Researcher: The target is a phage tail assembly protein from Enterobacteriaceae.

Target sequence: MAQDYHHGVRVVEINEGKRGKTEIAEIVLRKPQSGALRGTRLQAIMDMDVGAMMTIIPRISTPALTAQEMAEMDPADLTALSVEVVTFLLKKSVLAGLPTA

Starting minibinder: SELVRKLIKKFKKSKNLKELREVLEEMLEDAIEEAEKGGDDDAKEEIILLKAALKMVERLENN

Modelled complex:
């Protein structure tokens, strides 16, 4: 069932995710709530600042990634996850502020 | 999103930051061409996202 992508949930297949000796094939990201932004700045997230992404992604991911898992993450996977995070924020702004026309 | 799916496909071919940056640059170039052909708001969003992703990768390369 792949419906989670359409209801504020994004499934990101990653190349080298690990939890212990088990590989993580995909990470599910939820729409960030304002509490997920605590300790970061919205502009830093929109600029895909690495530190900001390492802070916010674990808060909205399933599995909930640890700081070590973020630090060991393949840069391509981190970039893909970061794009999804920004896409969540862009679409929220579009839905809240832009007309459908 | 479709952009993310394209990124994931291309990223699986990239093994280092240099290759990742090159992939992003190609995707940005393609997105700009598509916008010039009369692309819609999705094409503009792709350009914005790809530029931000390039900045992220460049920062990773320099850190």
């Amino acid at each position: 069932m792949a419906q989670d992508y359409h209801h504020g949930v994004r499934v990101v297949e990653i190349n080298e995710g690990k939890r212990g000796k088990t590989e993580i094939a995909e990470i599910v990201l939820r729409k960030p709530q304002s509490g997920a932004l605590r300790g970061t700045r919205l502009q830093a997230i929109m600029d895909m600042d690495v530190g900001a992404m390492m802070t916010i992604i674990p808060r909205i991911s399933t599995p909930a990634l640890t700081a070590q898992e973020m630090a060991e993450m393949d840069p391509a996977d981190l970039t893909a996850l970061s794009v999804e995070v920004v896409t969540f924020l862009l679409k929220k702004s579009v839905l809240a502020g832009l007309p459908t026309a | 999103s479709e952009l993310v799916r394209k990124l994931i496909k291309k990223f699986k071919k990239s093994k280092n930051l240099k290759e990742l940056r090159e992939v992003l640059e190609e995707m940005l170039e393609d997105a700009i061409e598509e916008a010039e052909k009369g692309g819609d708001d999705d094409a503009k969003e792709e350009i914005i996202l790809l530029k931000a992703a390039l900045k992220m990768v460049e920062r990773l390369e320099n850190n």

Modeller: All structures and binding effects here are computed, not measured.

Researcher: What does the first trial, p.Ile8Leu+p.Met56Leu, do to the binder?

Modeller: Predicted affinity increases, and this becomes the incumbent. In helix 1, Leu8 settles against target Ala80, which isoleucine only grazes. In helix 3, Leu56 keeps methionine's hydrophobic contacts with target Met48 and Val50, trading Met53, Leu78 and Ser82 for Thr79. Either change could be responsible.

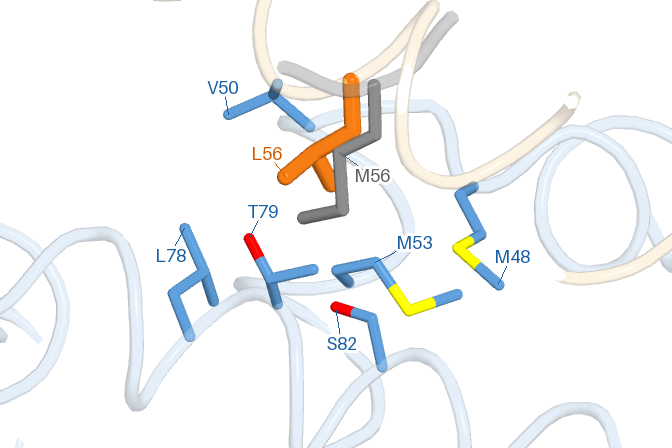
The change p.Met56Leu, with the old side chain gray, the new one orange, and target residues including Met48, Val50 and Thr79 blue. These views use one predicted model apiece and draw its polar contacts as dashes; only those that persist from model to model count as bonds in the text.

Researcher: And p.Leu3Val+p.Val4Asp, both in helix 1?

Modeller: Predicted affinity decreases sharply, and no reliable complex emerges. Leu3 only brushes target Val83, but Val4 rests on Ala80, Val83 and Glu84. Aspartate there would probably bury a charge beside another acid, though the changes aren't separated.

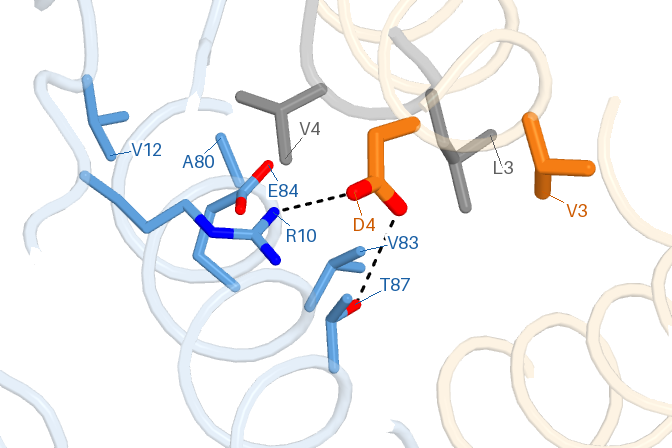
The changes p.Leu3Val+p.Val4Asp near target Ala80, Val83 and Glu84.

Researcher: What about p.Leu8Met+p.Leu56Asn?

Modeller: This is expected to be a much weaker binder, with no dependable placement. Methionine keeps position 8, over target Ala80, hydrophobic. I suspect Asn56 more, since its polar amide replaces a leucine nestled against target Met48, Val50 and Thr79.

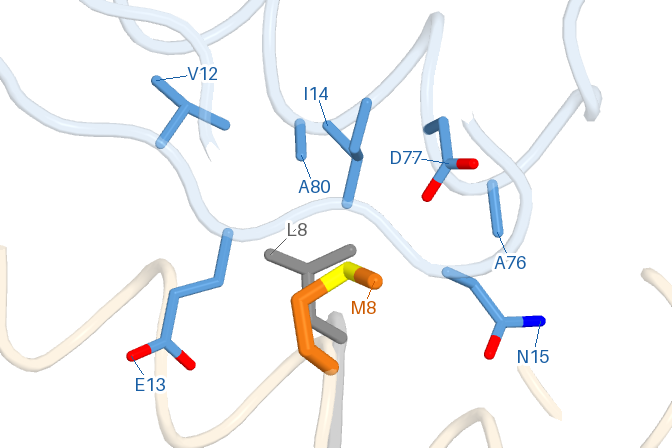
The change p.Leu8Met near target Val12, Glu13 and Ala80.

Researcher: How does p.Ala52Gly+p.Leu56Met compare?

Modeller: The pair is predicted to be neutral, so the incumbent stays. Losing its methyl group loosens binder position 52 from target Met48, while Met56 reaches Met53, Leu78 and Ser82 again. Position 56 seems to accept either hydrophobic residue, unless the two effects cancel.

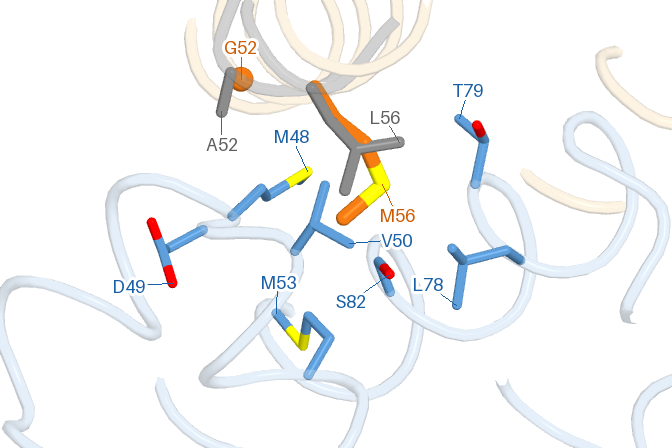
The changes p.Ala52Gly+p.Leu56Met by target Met48, Val50 and Met53.

Researcher: And p.Leu20Trp, in helix 2?

Modeller: The modelled interaction gets far weaker, leaving the binding mode uncertain. Leu20 lies against target Pro75 and Ala76, where a bulky indole may not fit.

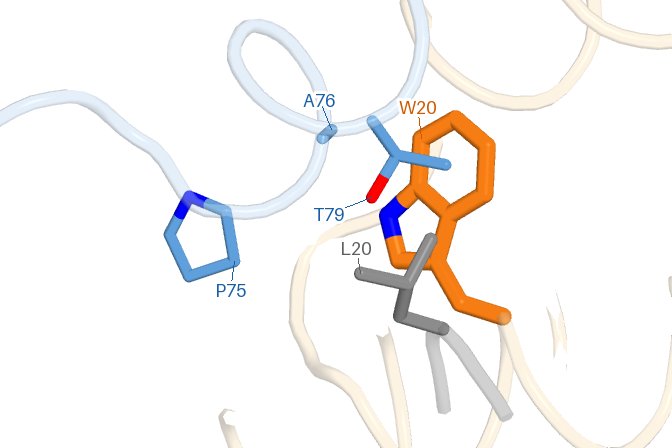
The change p.Leu20Trp beside target Pro75, Ala76 and Thr79.

Researcher: What comes of p.Lys13Ala+p.Ala53Ser?

Modeller: Predicted affinity is much lower, without a trustworthy structure. Lys13, in a binder loop, has no lasting target contact, and Ala53 merely skims target Met48, Thr79 and Val83. A hydroxyl may be unwelcome on that largely nonpolar surface, but such light contacts hardly explain the loss.

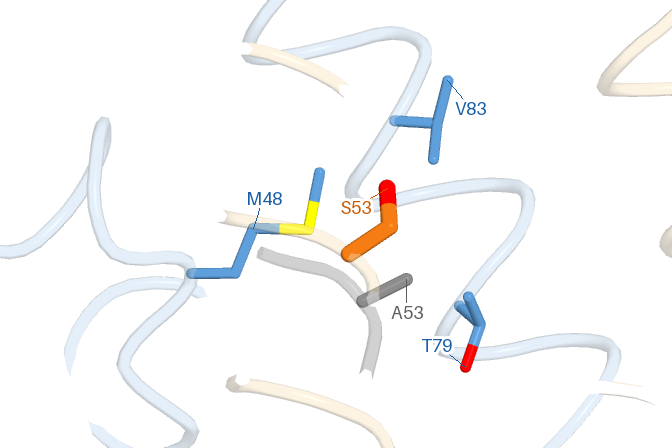
The change p.Ala53Ser near target Met48, Thr79 and Val83.

Researcher: Next is p.Arg5Ala+p.Leu49Lys.

Modeller: That is predicted to be deleterious. Position 5 loses only a faint touch on target Gln3. Leu49, in helix 3, covers target Val83, Val86 and Leu90; lysine keeps Val83, meets Thr87 and forms a salt bridge with Glu84. The binder shifts, pulling its Val4 off Val83 and Glu84. The ion pair apparently cannot repay the lost hydrophobic packing.

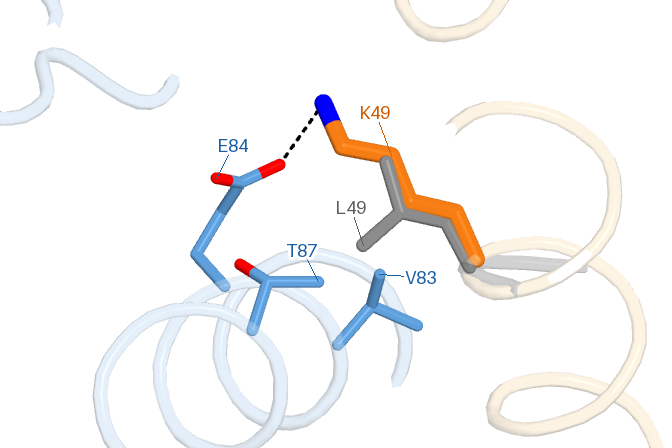
The change p.Leu49Lys by target Val83, Glu84 and Thr87, with the old binder laid onto the new pose.

Researcher: And p.Leu49Tyr?

Modeller: Predicted affinity decreases steeply, and the complex can't be placed with confidence. Leucine's site on target Val83, Val86 and Leu90 may reject the rigid ring, its hydroxyl, or both.

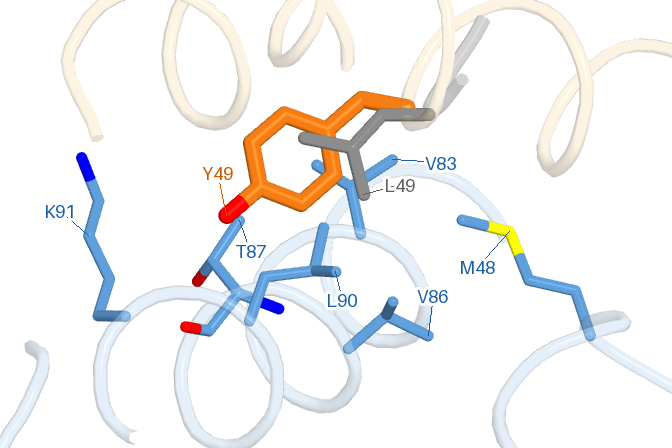
The variant p.Leu49Tyr laid onto the earlier design's pose, near target Val83, Val86 and Leu90.

Researcher: What about p.Val4Ile+p.Leu7Met?

Modeller: The modelled interaction gets weaker. Met7 touches target Val83 as leucine does, but Ile4 leaves Ala80, Val83 and Glu84 for Thr87. Binder Ser1 loses its backbone hydrogen bond to Glu84, and binder Leu20 loses Pro75. The added bulk may displace helix 1.

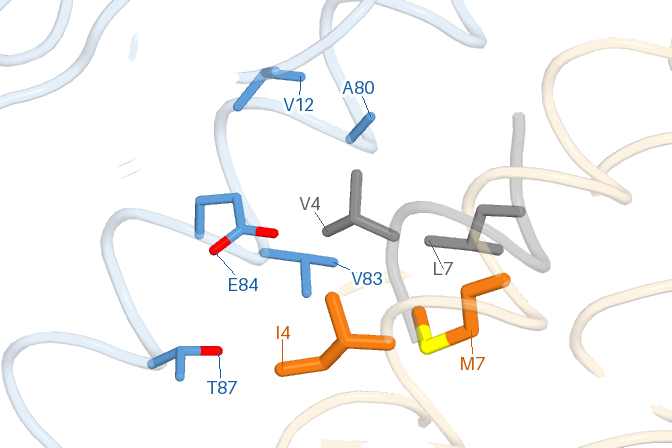
The changes p.Val4Ile+p.Leu7Met near target Val83, Glu84 and Thr87.

Researcher: How does p.Leu49Phe fare?

Modeller: It is expected to be a far weaker binder, with no credible docking. Phenylalanine lacks tyrosine's hydroxyl, so ring size or shape is the likelier shared problem against target Val83, Val86 and Leu90.

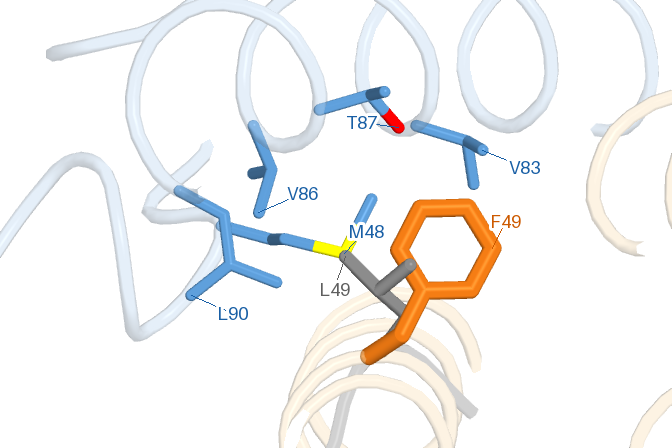
The change p.Leu49Phe among target Val83, Val86 and Leu90.

Researcher: And p.Glu45Lys, in helix 3?

Modeller: Predicted affinity is much higher, making this the incumbent. Glutamate's salt bridge with target Lys91 disappears, and lysine only grazes Leu90. The binder repositions: its Val4 trades target Val83 for Thr87, Leu8 gains Val83, and Phe11 moves from Ala76 to Ala80. Perhaps the bridge favors a poorer arrangement; the lysine's own contacts don't explain the gain.

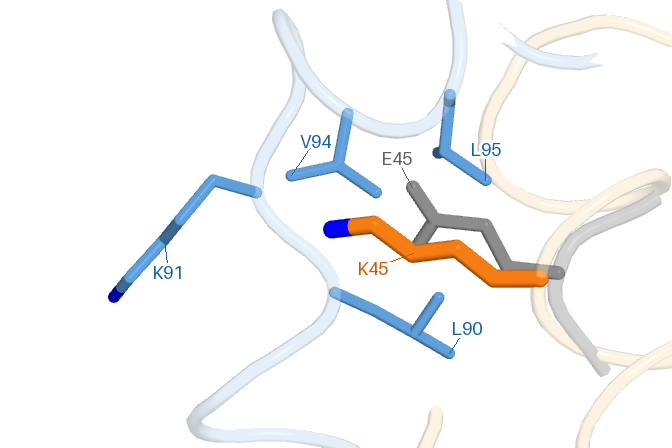
The change p.Glu45Lys near target Leu90 and Lys91.

Researcher: What does p.Lys18Glu do?

Modeller: Predicted affinity is essentially unchanged, and Lys18 stays. Neither residue at this helix 2 position steadily touches the target, which probably makes the charge reversal harmless.

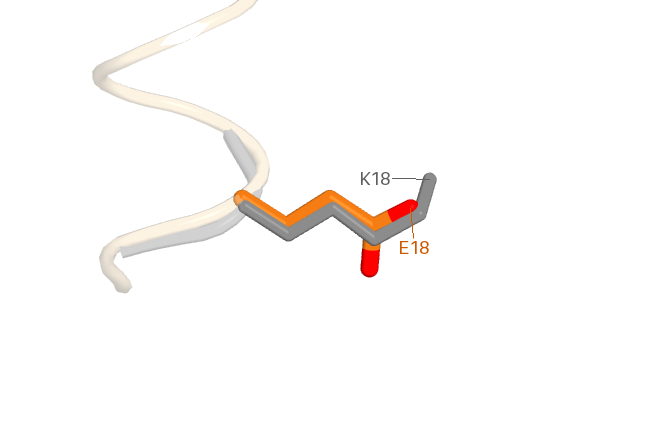
The change p.Lys18Glu, with no target residue close enough to draw.

Researcher: And p.Val4Ile alone?

Modeller: It is predicted to be strongly deleterious. Valine sits against target Glu84 and Thr87, whereas isoleucine barely reaches them. Binder Phe11 loses Val83, and binder Lys12 loses its hydrogen bond to Glu13's backbone and its salt bridge with Asp77. One extra carbon seems enough to unseat helix 1.

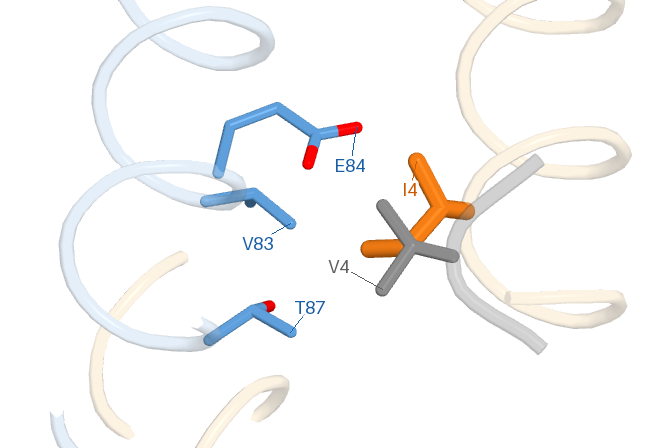
The change p.Val4Ile beside target Val83, Glu84 and Thr87.

Researcher: How about p.Asp41Glu+p.Arg59Gln?

Modeller: The modelled interaction gets stronger, and both changes enter the incumbent. Position 41 has no steady target contact either way. Late in helix 3, Arg59 only brushes target Val50, while Gln59 hydrogen-bonds to the backbone of Met48 and Val50 and lies against Asp49 and Val50. Binder Ser1 gains a backbone hydrogen bond to target Tyr5, though Leu60 leaves Val50. Glutamine's shorter amide side chain plausibly suits that backbone, but it isn't tested alone.

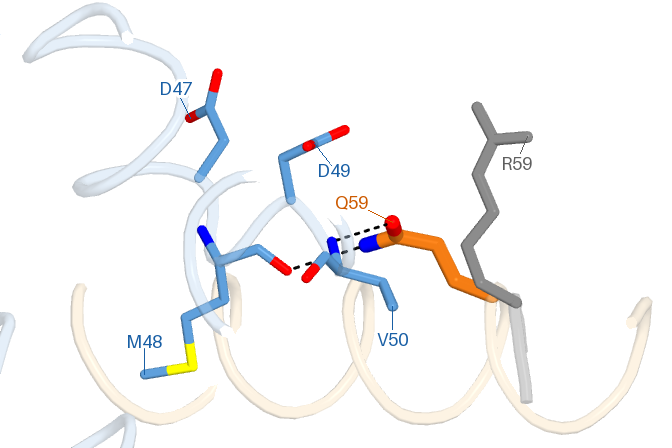
The change p.Arg59Gln by target Met48, Asp49 and Val50.

Researcher: Then p.Phe11Val+p.Lys12Ala, in helix 1?

Modeller: Predicted affinity decreases greatly. Phe11 spans target Thr79, Ala80 and Val83; the smaller valine reaches Ala76 and Thr79. Lys12 pairs with target Asp77, hydrogen-bonds to Glu13 and Asn15, and leans on Ala80; alanine retains only the backbone bond to Asn15. Binder Val4 also loses Glu84 and Thr87. Either truncation could account for the drop.

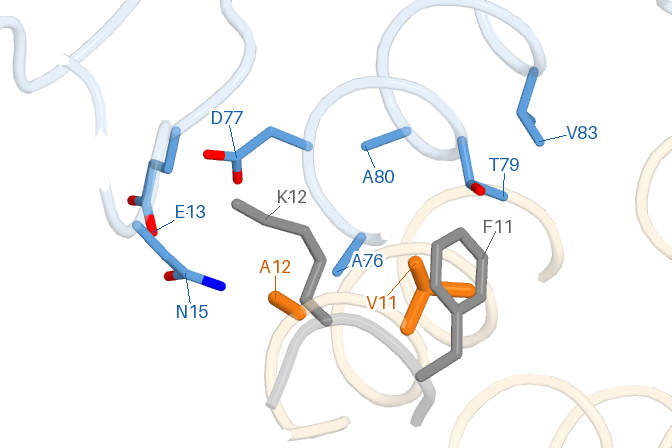
The changes p.Phe11Val+p.Lys12Ala near target Asn15, Asp77, Thr79 and Ala80.

Researcher: And p.Ile48Val?

Modeller: It is predicted to be neutral and isn't kept. Valine makes firmer contact with target Leu90 than isoleucine does, but this helix 3 position seems peripheral.

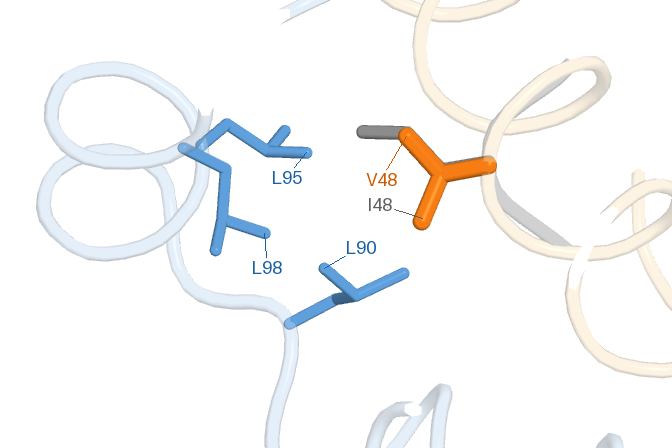
The change p.Ile48Val near target Leu90, Leu95 and Leu98.

Researcher: What about p.Glu26Ala?

Modeller: Predicted affinity holds about level, so the incumbent stands. This helix 2 position has no regular target contact with either residue. Binder Ser1 loses its bond to target Tyr5, suggesting that bond matters little.

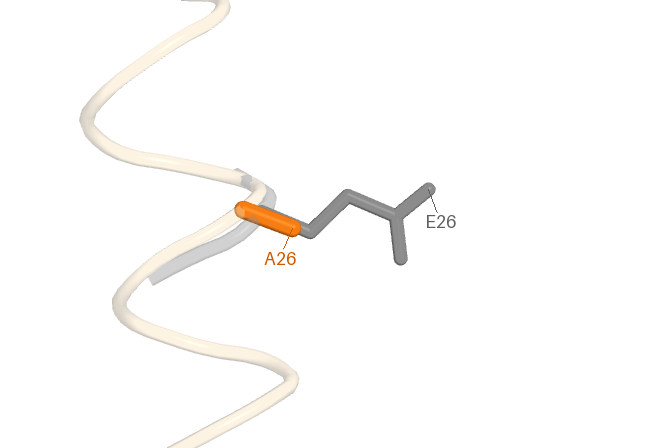
The change p.Glu26Ala, with no target residue near enough to show.

Researcher: And p.Ile32Gln+p.Lys55Asn?

Modeller: Predicted affinity is lower. Lys55, in helix 3, forms a salt bridge with target Asp47; asparagine offers a hydrogen bond to its backbone instead, and binder Ser1 again loses target Tyr5. Position 32 stays clear of the target, but a polar residue there might disturb the binder's fold, so the lost charge pair is only one candidate.

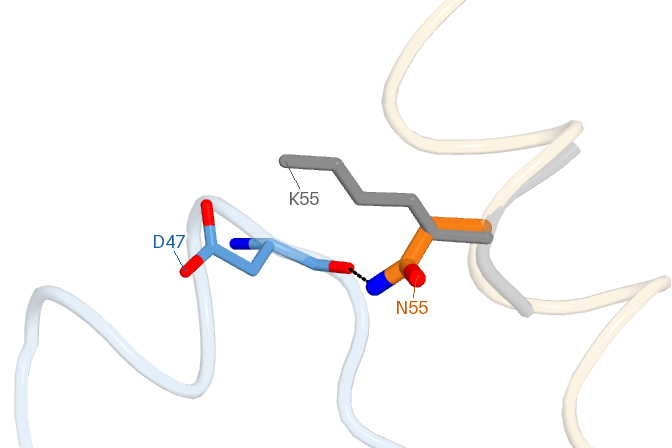
The change p.Lys55Asn beside target Asp47.

Researcher: Which design is best overall?

Modeller: The incumbent carrying p.Ile8Leu+p.Asp41Glu+p.Glu45Lys+p.Met56Leu+p.Arg59Gln. It is expected to be a much stronger binder than the start, and its interface is modelled with confidence.

Final sequence: SELVRKLLKKFKKSKNLKELREVLEEMLEDAIEEAEKGGDEDAKKEIILLKAALKLVEQLENN

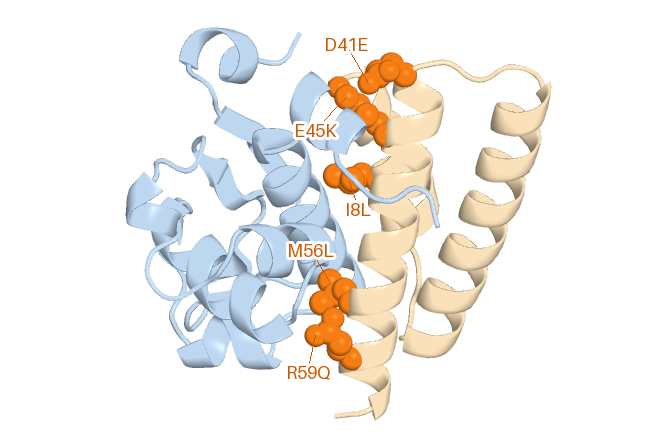
The final complex, target pale blue and binder pale orange, with side chains that differ from the start as orange spheres.

Researcher: What does this target want from a binder?

Modeller: The predictions favor closely fitted hydrophobic side chains along the target helix running from Pro75 to Thr87. That means binder Val4, Leu8 and Phe11 over target Thr79 to Thr87, Leu20 at target Pro75, and Leu49 on target Val83, Val86 and Leu90. Binder position 56 takes leucine or methionine against target Met48 and Val50.

Around that core, they favor binder Lys12 facing target Asp77, Lys55 facing Asp47, and Gln59 on the backbone of Met48 and Val50, although those preferences come from paired changes. Lysine at binder position 45 is preferred to glutamate, despite the lost salt bridge.

They disfavor extra bulk: isoleucine at 4, tryptophan at 20, and aromatic rings at 49. Charged or polar residues at 4, 49, 53 and 56 also look unfavorable, on less direct evidence, while positions 18, 26 and 48 tolerate the changes tried.